# Fitting a minibinder to a DUF1896 protein

Let's begin with a tyrosine. It sits in a loop among the helices of our target, a DUF1896 domain-containing protein, where it joins a leucine and a phenylalanine in a hydrophobic patch. Facing it is a helical minibinder of 73 residues. Every structure and outcome here is computed, not measured.

The target: MNKEPKDQCYFRLRLQELLNTSFPEKATDQKFIEQRSARAANAYEGAFLGGNTVEQCNEIANFILFEGLYFSKFDTIFQVVCQEFDTIMADEELRPFALKIFPLCEPVFERYELTDDFAYTTDCDRLYTELSDTITTWIRKNGL

The starting binder: SEREELREELEELSISSVVEFGYDAMLNARRAGKASKADQQEFFEASHRAKHEGSEEDENALIEVILFFVFGP

Predicted structure:
């Protein structure tokens, strides 16, 4: 089973799963999902026909599939909400709240170059503080 | 043991289900004072690796972080 080629359906499901949890802003973008999963499937097939192991083929395809998806704006916001605002709402309200305030936080992210390595930079610490401040201000003005 | 029972249960779940369980475990551990912000960062990083790679090693690393949240060191 593990030695059979993967097809586009496999990569589409893998991509959809990541987008549903970490990239809600992209999760309904069917053109993006179709194009990226097709590229990954083509790379897998090429690598498989080139004699690579299933593991090597999967690694090659995954790199293409997830390019630019290693830093998540939503996960960052959700982390801020969980760490700084967990005492003011029930656990089951944390993710819906993060989804609600996500569009309000977009201007904060626009000031940064969000590379796949961004989480390991000192700018990420500054971004965290700015997100926390933005959310605090919004809650003060609007309530939960 | 309870730790090994949970490990076996998590190993049978999809990555999405493991991550969702992991969020709950993380929040409980943070509220109990048993997990630091660094531990949360490790969970988010392990979740991303498991979702991106899907290898057994990445899944096992994620599960170990979750077991730490539930049972401690």
């Amino acid at each position: 089973m593990n030695k059979e080629p993967k097809d586009q359906c496999y990569f589409r499901l893998r991509l959809q799963e990541l987008l549903n949890t970490s990239f809600p802003e992209k999760a309904t973008d069917q053109k993006f999902i179709e194009q990226r999963s097709a590229r990954a499937a083509n790379a897998y097939e090429g690598a498989f026909l080139g004699g690579n192991t299933v593991e090597q083929c999967n690694e090659i395809a995954n790199f293409i599939l997830f390019e630019g998806l290693y830093f998540s704006k939503f996960d960052t916001i959700f982390q801020v909400v969980c760490q700084e605002f967990d005492t003011i709402m029930a656990d089951e309200e944390l993710r819906p709240f993060a989804l609600k305030i996500f569009p309000l936080c977009e201007p904060v992210f626009e000031r940064y170059e969000l590379t796949d390595d961004f989480a390991y930079t000192t700018d990420c610490d500054r971004l965290y503080t700015e997100l926390s401040d933005t959310i605090t201000t919004w809650i003060r003005k609007n309530g939960l | 043991s309870e730790r090994e029972e949970l490990r076996e249960e998590l190993e049978e779940l999809s990555i999405s289900s493991v991550v969702e369980f992991g969020y709950d475990a993380m929040l409980n551990a943070r509220r109990a004072g048993k997990a630091s912000k660094a531990d949360q960062q490790e969970f988010f990083e392990a979740s991303h690796r498991a979702k991106h790679e899907g290898s057994e090693e990445d899944e096992n690393a994620l599960i170990e972080v979750i077991l730490f949240f539930v049972f401690g060191p």

We build each mutant from the best design so far, the incumbent, and compare the two.

## K37Y

Our first mutation, K37Y, is expected to weaken binding greatly. Lys37, on the binder's third helix, forms a salt bridge with target Glu84. Tyrosine replaces that flexible, positive arm with a neutral ring, which may suit an acidic neighbor poorly. The mutant has no reliable placement on the target, and we keep the start.

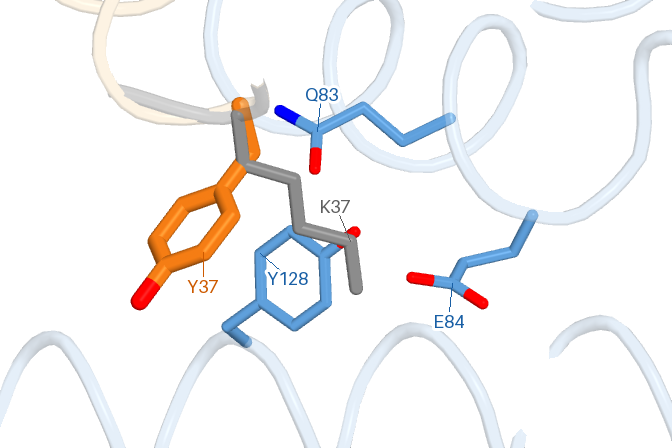
K37Y laid onto the incumbent's pose, with the old side chain gray, the new one orange, and target Gln83, Glu84 and Tyr128 blue. Each close-up shows one of several predicted models, with close polar atoms joined by dashes; the text follows the consensus of the predictions, so the two can differ.

## H52V

Give the binder H52V and it is predicted to bind worse. His52, on helix 3, rests against the target's patch of Leu18, Phe66 and Tyr70. It also hydrogen-bonds to the target's Leu69 backbone and, through its own backbone, to Arg14. Valine may be too short to fill this space, though its pose is uncertain.

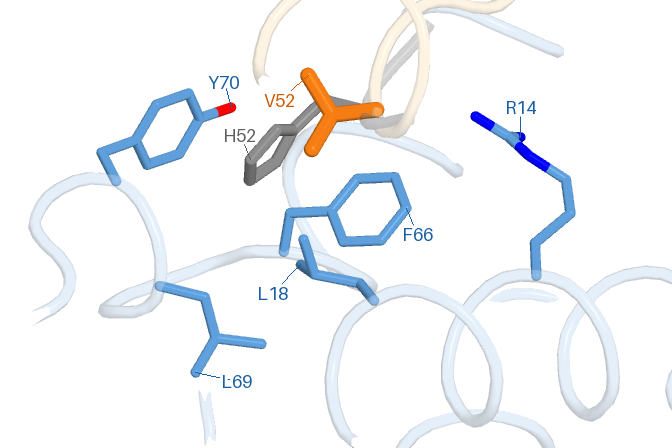
H52V beside target Arg14, Leu18, Phe66, Leu69 and Tyr70.

## M26V

After M26V, the binder is predicted to hold on about as tightly as the incumbent. Met26, on helix 2, only grazes target Cys82, and valine finds no lasting partner, so there seems little to lose. Hydrogen bonds appear elsewhere without clear benefit, and methionine stays.

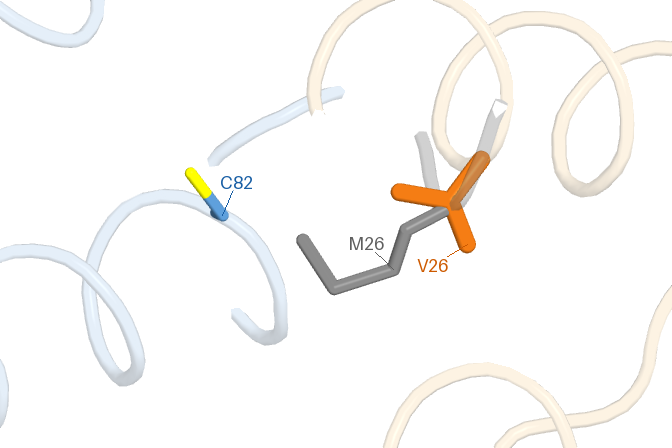
M26V beside target Cys82.

## K37I

The computed effect of K37I is a large drop in target engagement. Isoleucine cannot replace lysine's salt bridge to target Glu84, and no trustworthy pose emerges. Two differently shaped neutral residues fare alike, suggesting that the charge matters in this design.

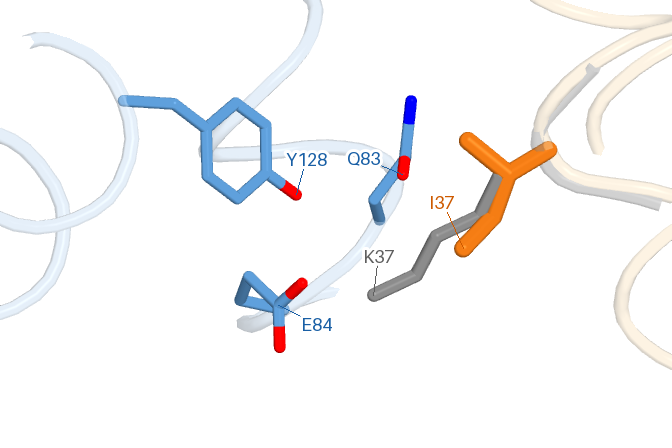
K37I laid onto the incumbent's pose, near target Gln83, Glu84 and Tyr128.

## R31H

Grafting R31H onto the incumbent improves its predicted grip. Arg31, on helix 2, has a salt bridge to target Asp91, whereas the shorter histidine only brushes that residue and target Asp86. These contacts don't explain the gain. We carry His31 forward.

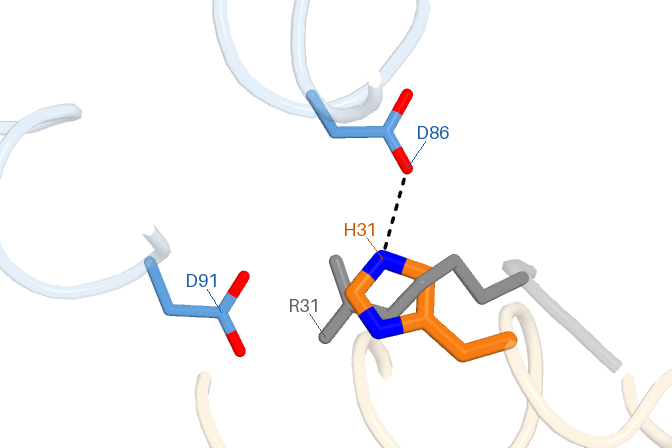
R31H beside target Asp86 and Asp91.

## L27Y

We expect L27Y to weaken binding sharply. Leu27, on helix 2, nestles against target Cys82, Asp91 and Leu94. Tyrosine's rigid ring and polar tip may not fit there, although the mutant yields no dependable pose to inspect.

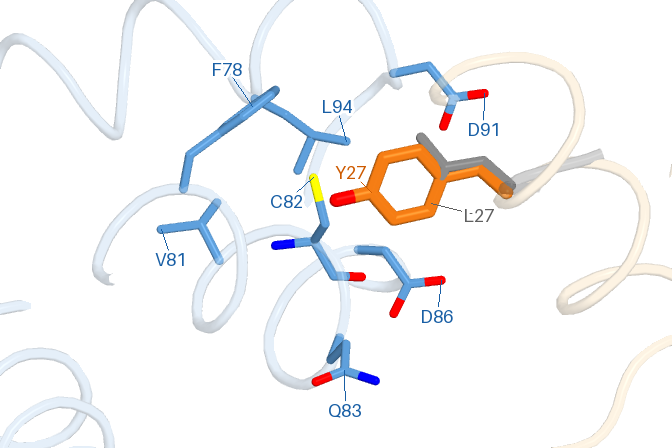
L27Y laid onto the incumbent's pose, among target residues including Cys82, Asp91 and Leu94.

## E53S

With E53S, the binder is predicted to bind far better. Glu53, on helix 3, hydrogen-bonds through its backbone to target Asn62. Serine's backbone reaches target Asn58 as well, while binder Gln41 loses its bond to target Gln79. Perhaps a small polar side chain helps the main chain settle against the target. This is our new incumbent.

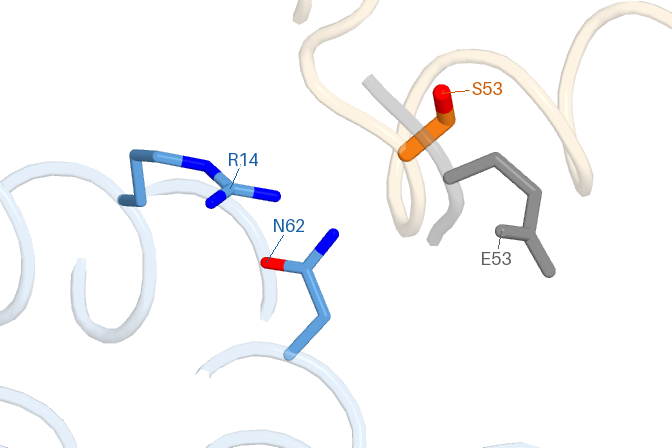
E53S beside target Arg14 and Asn62.

## S53A

After S53A, the modelled hold is looser. The backbone bonds to target Asn58 and Asn62 disappear, leaving alanine in faint contact with target Arg14 and Asn62. Smallness alone seems insufficient, and serine's hydroxyl may help position the backbone. Ser53 stays.

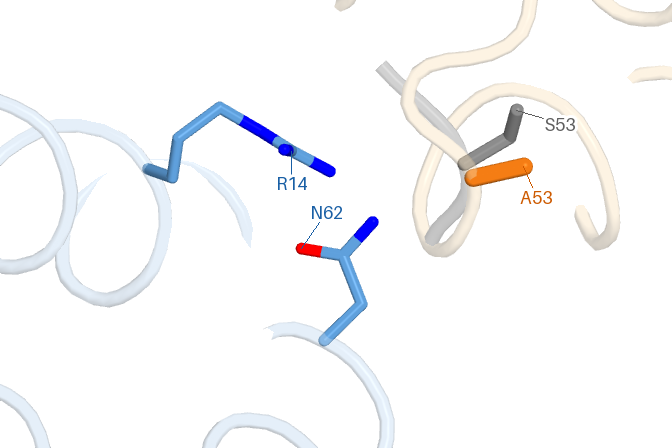
S53A beside target Arg14 and Asn62.

## S16L

For S16L, predicted engagement is reduced. Ser16, on helix 2, lies against target Glu17 and hydrogen-bonds to it through both side chain and backbone. Leucine keeps only the packing, and binder Ser53 loses its bond to target Asn58. Leucine's particular shape may offer too little in return for those polar contacts.

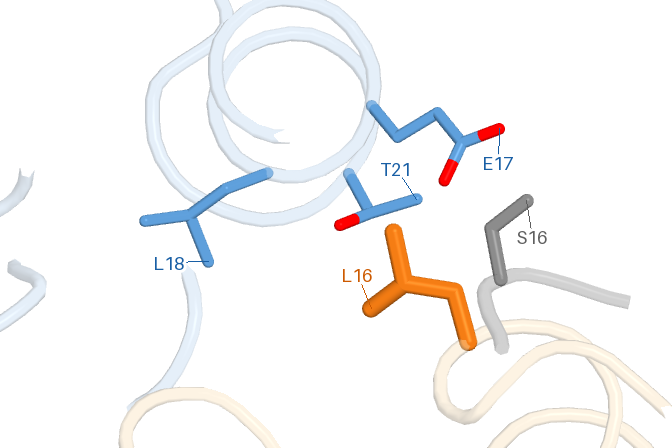
S16L beside target Glu17, Leu18 and Thr21.

## E59I

Adding E59I leaves the computed grip about the same. This position is on the binder's fourth helix, and neither glutamate nor isoleucine engages the target consistently, which probably explains the indifference. Contacts shuffle elsewhere, and we keep the incumbent.

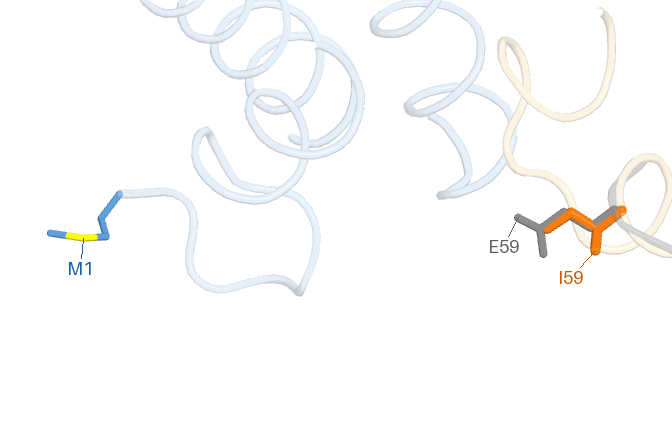
E59I with target Met1.

## Y23R

The prediction for Y23R is much weaker binding. Tyr23, on helix 2, lies against target Phe78 and Cys82, and arginine retains only the phenylalanine. Binder Arg30 also lets go of target Gln83, and binder Lys37 loses its salt bridge. A broad ring probably covers this nonpolar surface better than a charged chain.

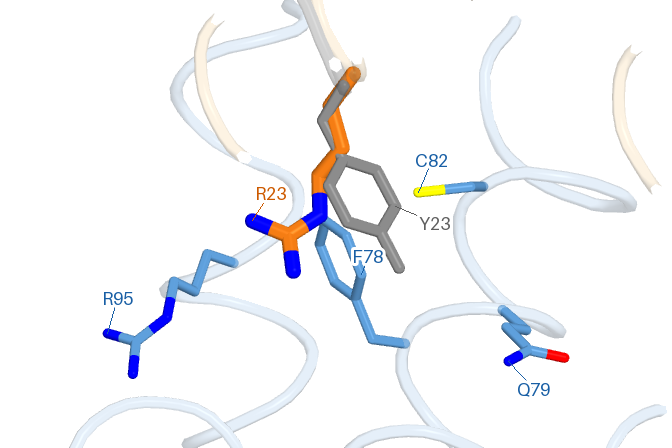
Y23R beside target Phe78, Gln79, Cys82 and Arg95.

## L27K

If the binder receives L27K, it is expected to bind worse. Lysine keeps leucine's contact with target Asp91, without forming a salt bridge, and loses target Leu94. Binder Tyr23 and Arg30 shed contacts too. Despite the nearby acid, this spot appears to prefer a hydrophobic side chain.

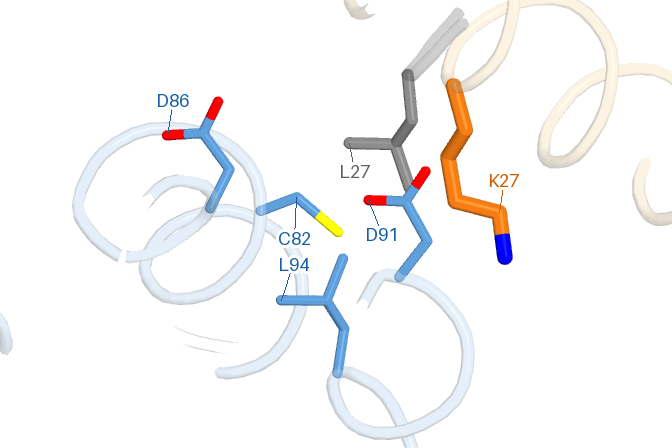
L27K beside target Cys82, Asp86, Asp91 and Leu94.

## H31R

After H31R, the predicted hold is looser than the incumbent's. Binder His31 by now hydrogen-bonds to target Asp86. Arginine bonds to that residue's backbone and restores the salt bridge to target Asp91, but binder Arg30 loses its links to target Gln83 and Asp86. The restored bridge may cost its neighbor more than it contributes.

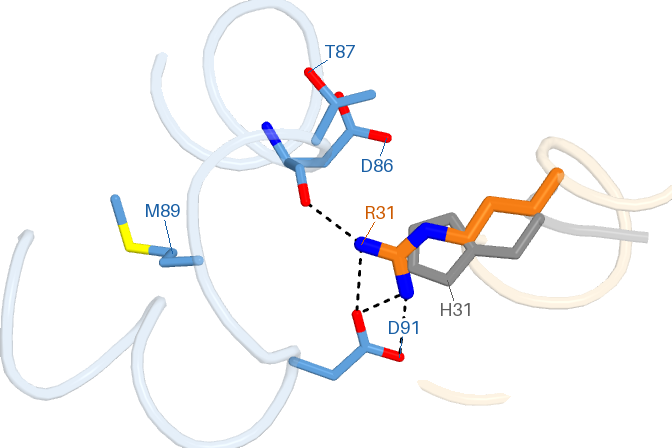
H31R beside target Asp86, Thr87, Met89 and Asp91.

## F44Y

The modelled effect of F44Y is improved engagement. Phe44, on helix 3, leans on target Gln79 and Gln83. Tyrosine preserves that packing and adds a hydrogen bond to Gln83, a plausible source of the gain. Elsewhere, binder His31 switches its hydrogen bond from target Asp86 to Asp91, binder Leu27 picks up target Cys82, and binder Lys37 loses its salt bridge. Tyr44 joins the incumbent.

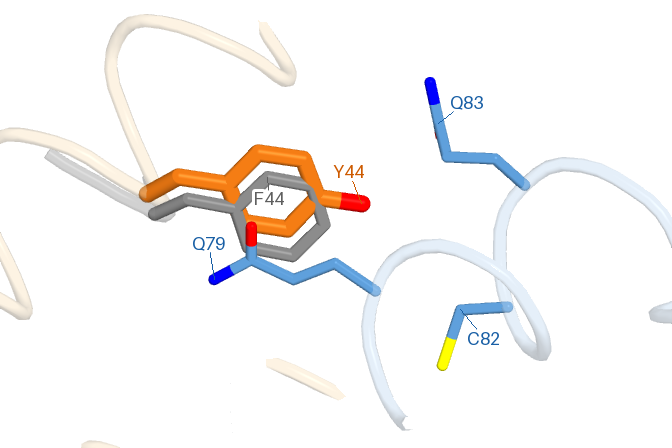
F44Y beside target Gln79, Cys82 and Gln83.

## S16I

Putting S16I into this incumbent leaves its predicted grip essentially unchanged. Hydrogen bonds from binder positions 14, 15 and 16 to target Glu17 vanish, but isoleucine touches target Thr21 as well as Glu17. That extra packing, which leucine lacks, may offset the loss. We retain serine.

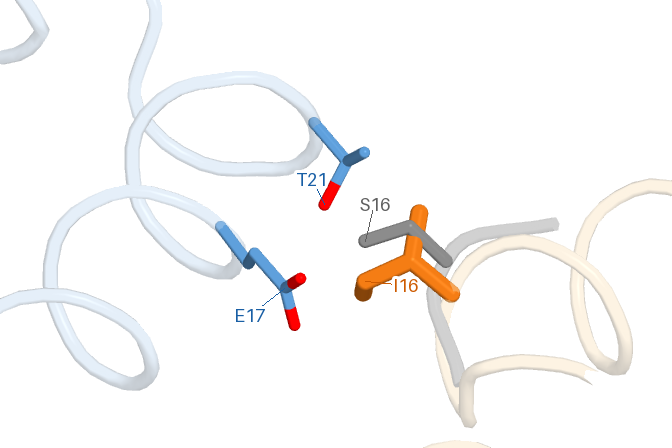
S16I beside target Glu17 and Thr21.

## L27R

L27R is expected to weaken binding. Arginine makes a salt bridge with target Asp91 and still meets target Leu94, but gives up leucine's contact with target Cys82. As with lysine, binder Arg30 loses target Gln83, so a long positive chain here may disturb its neighbors.

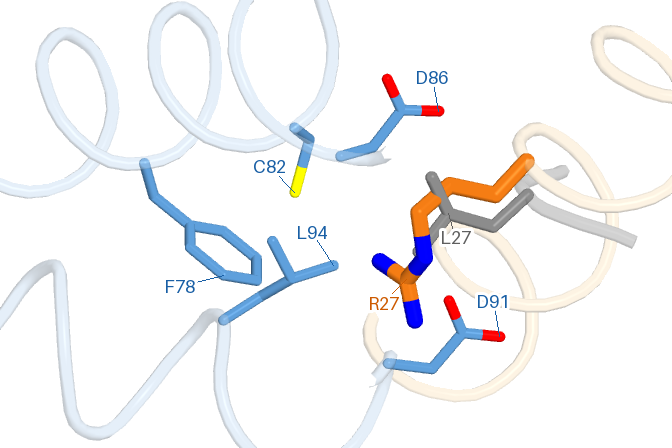
L27R beside target Phe78, Cys82, Asp86, Asp91 and Leu94.

## H48D

Give the binder H48D and it is predicted to bind far worse. His48, on helix 3, hydrogen-bonds to the backbone of target Tyr70, our loop tyrosine. Aspartate scarcely reaches that residue, and binder Arg30 and Ser53 also lose contacts. Both its shorter reach and its inability to donate a side-chain hydrogen bond could contribute.

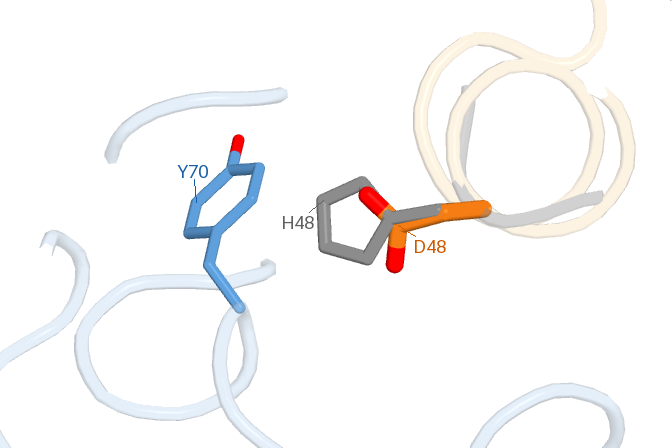
H48D beside target Tyr70.

## H31Y

After H31Y, the computed hold is much looser. Binder His31 sits against target Asp86 and hydrogen-bonds to target Asp91, while tyrosine maintains no steady contact. Binder Leu27 also slips off target Leu94. The larger ring may be unable to settle by these aspartates.

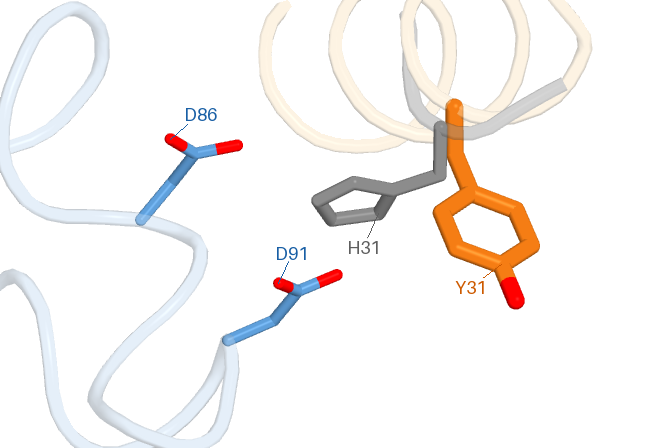
H31Y beside target Asp86 and Asp91.

## H52M

With H52M, predicted engagement falls steeply. Methionine preserves histidine's packing against target Leu18, Phe66 and Tyr70, along with the backbone bond to target Arg14. The bond to the target's Leu69 backbone goes, however, as do bonds from binder positions 14 to 16 to target Glu17. Taken with valine, this suggests that the patch needs histidine's polar ring as well as hydrophobic contact.

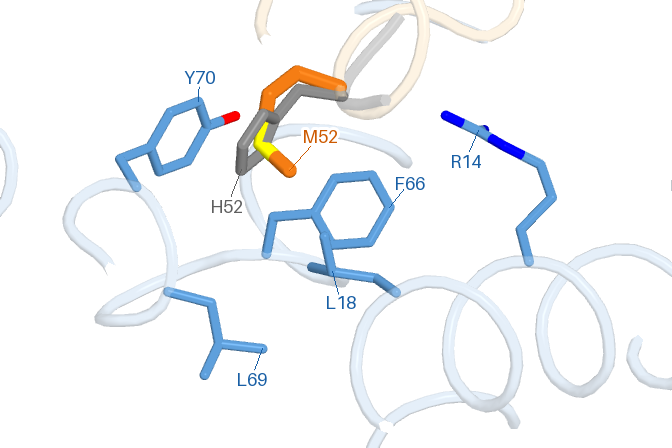
H52M beside target Arg14, Leu18, Phe66, Leu69 and Tyr70.

## What this target wants from a binder

The best design of the series is R31H/F44Y/E53S, predicted to bind far better than the start, with a confidently modelled interface.

Its sequence: SEREELREELEELSISSVVEFGYDAMLNARHAGKASKADQQEFYEASHRAKHSGSEEDENALIEVILFFVFGP

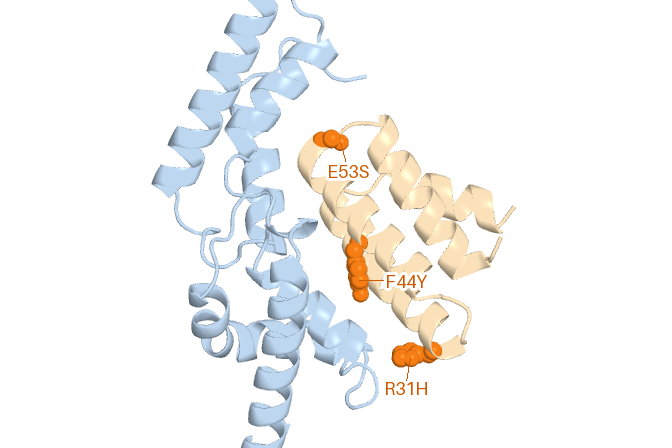
The whole R31H/F44Y/E53S complex, with the target pale blue, the binder pale orange, and side chains that differ from the start as orange spheres.

On the binder's second helix, the predictions favor an aromatic Tyr23 and an aliphatic Leu27, together covering target Phe78, Cys82 and Leu94. They favor a compact His31 by target Asp86 and Asp91, which appears to leave binder Arg30 free to engage target Gln83 and Asp86.

On the third helix, they favor residues that support hydrogen bonds: Tyr44 against target Gln83, His48 and His52 along the backbone of the target's loop, and a small, polar Ser53 whose backbone meets target Arg14 and Asn62. Binder His52 also covers the hydrophobic patch where we began.

There is some freedom. Binder position 16 accepts serine or isoleucine better than leucine, and the mutations at 26 and 59 make little difference. Binder Lys37 is strongly preferred in the starting design, although its salt bridge is absent from the final one.

The predictions argue against positive charge at binder positions 23 and 27, tyrosine at 27 or 31, arginine at 31, tyrosine or isoleucine at 37, aspartate at 48, purely nonpolar side chains at 52, and glutamate or alanine at 53. Overall, they favor close packing joined to well-placed hydrogen bonds over a new salt bridge that costs a neighbor its contacts.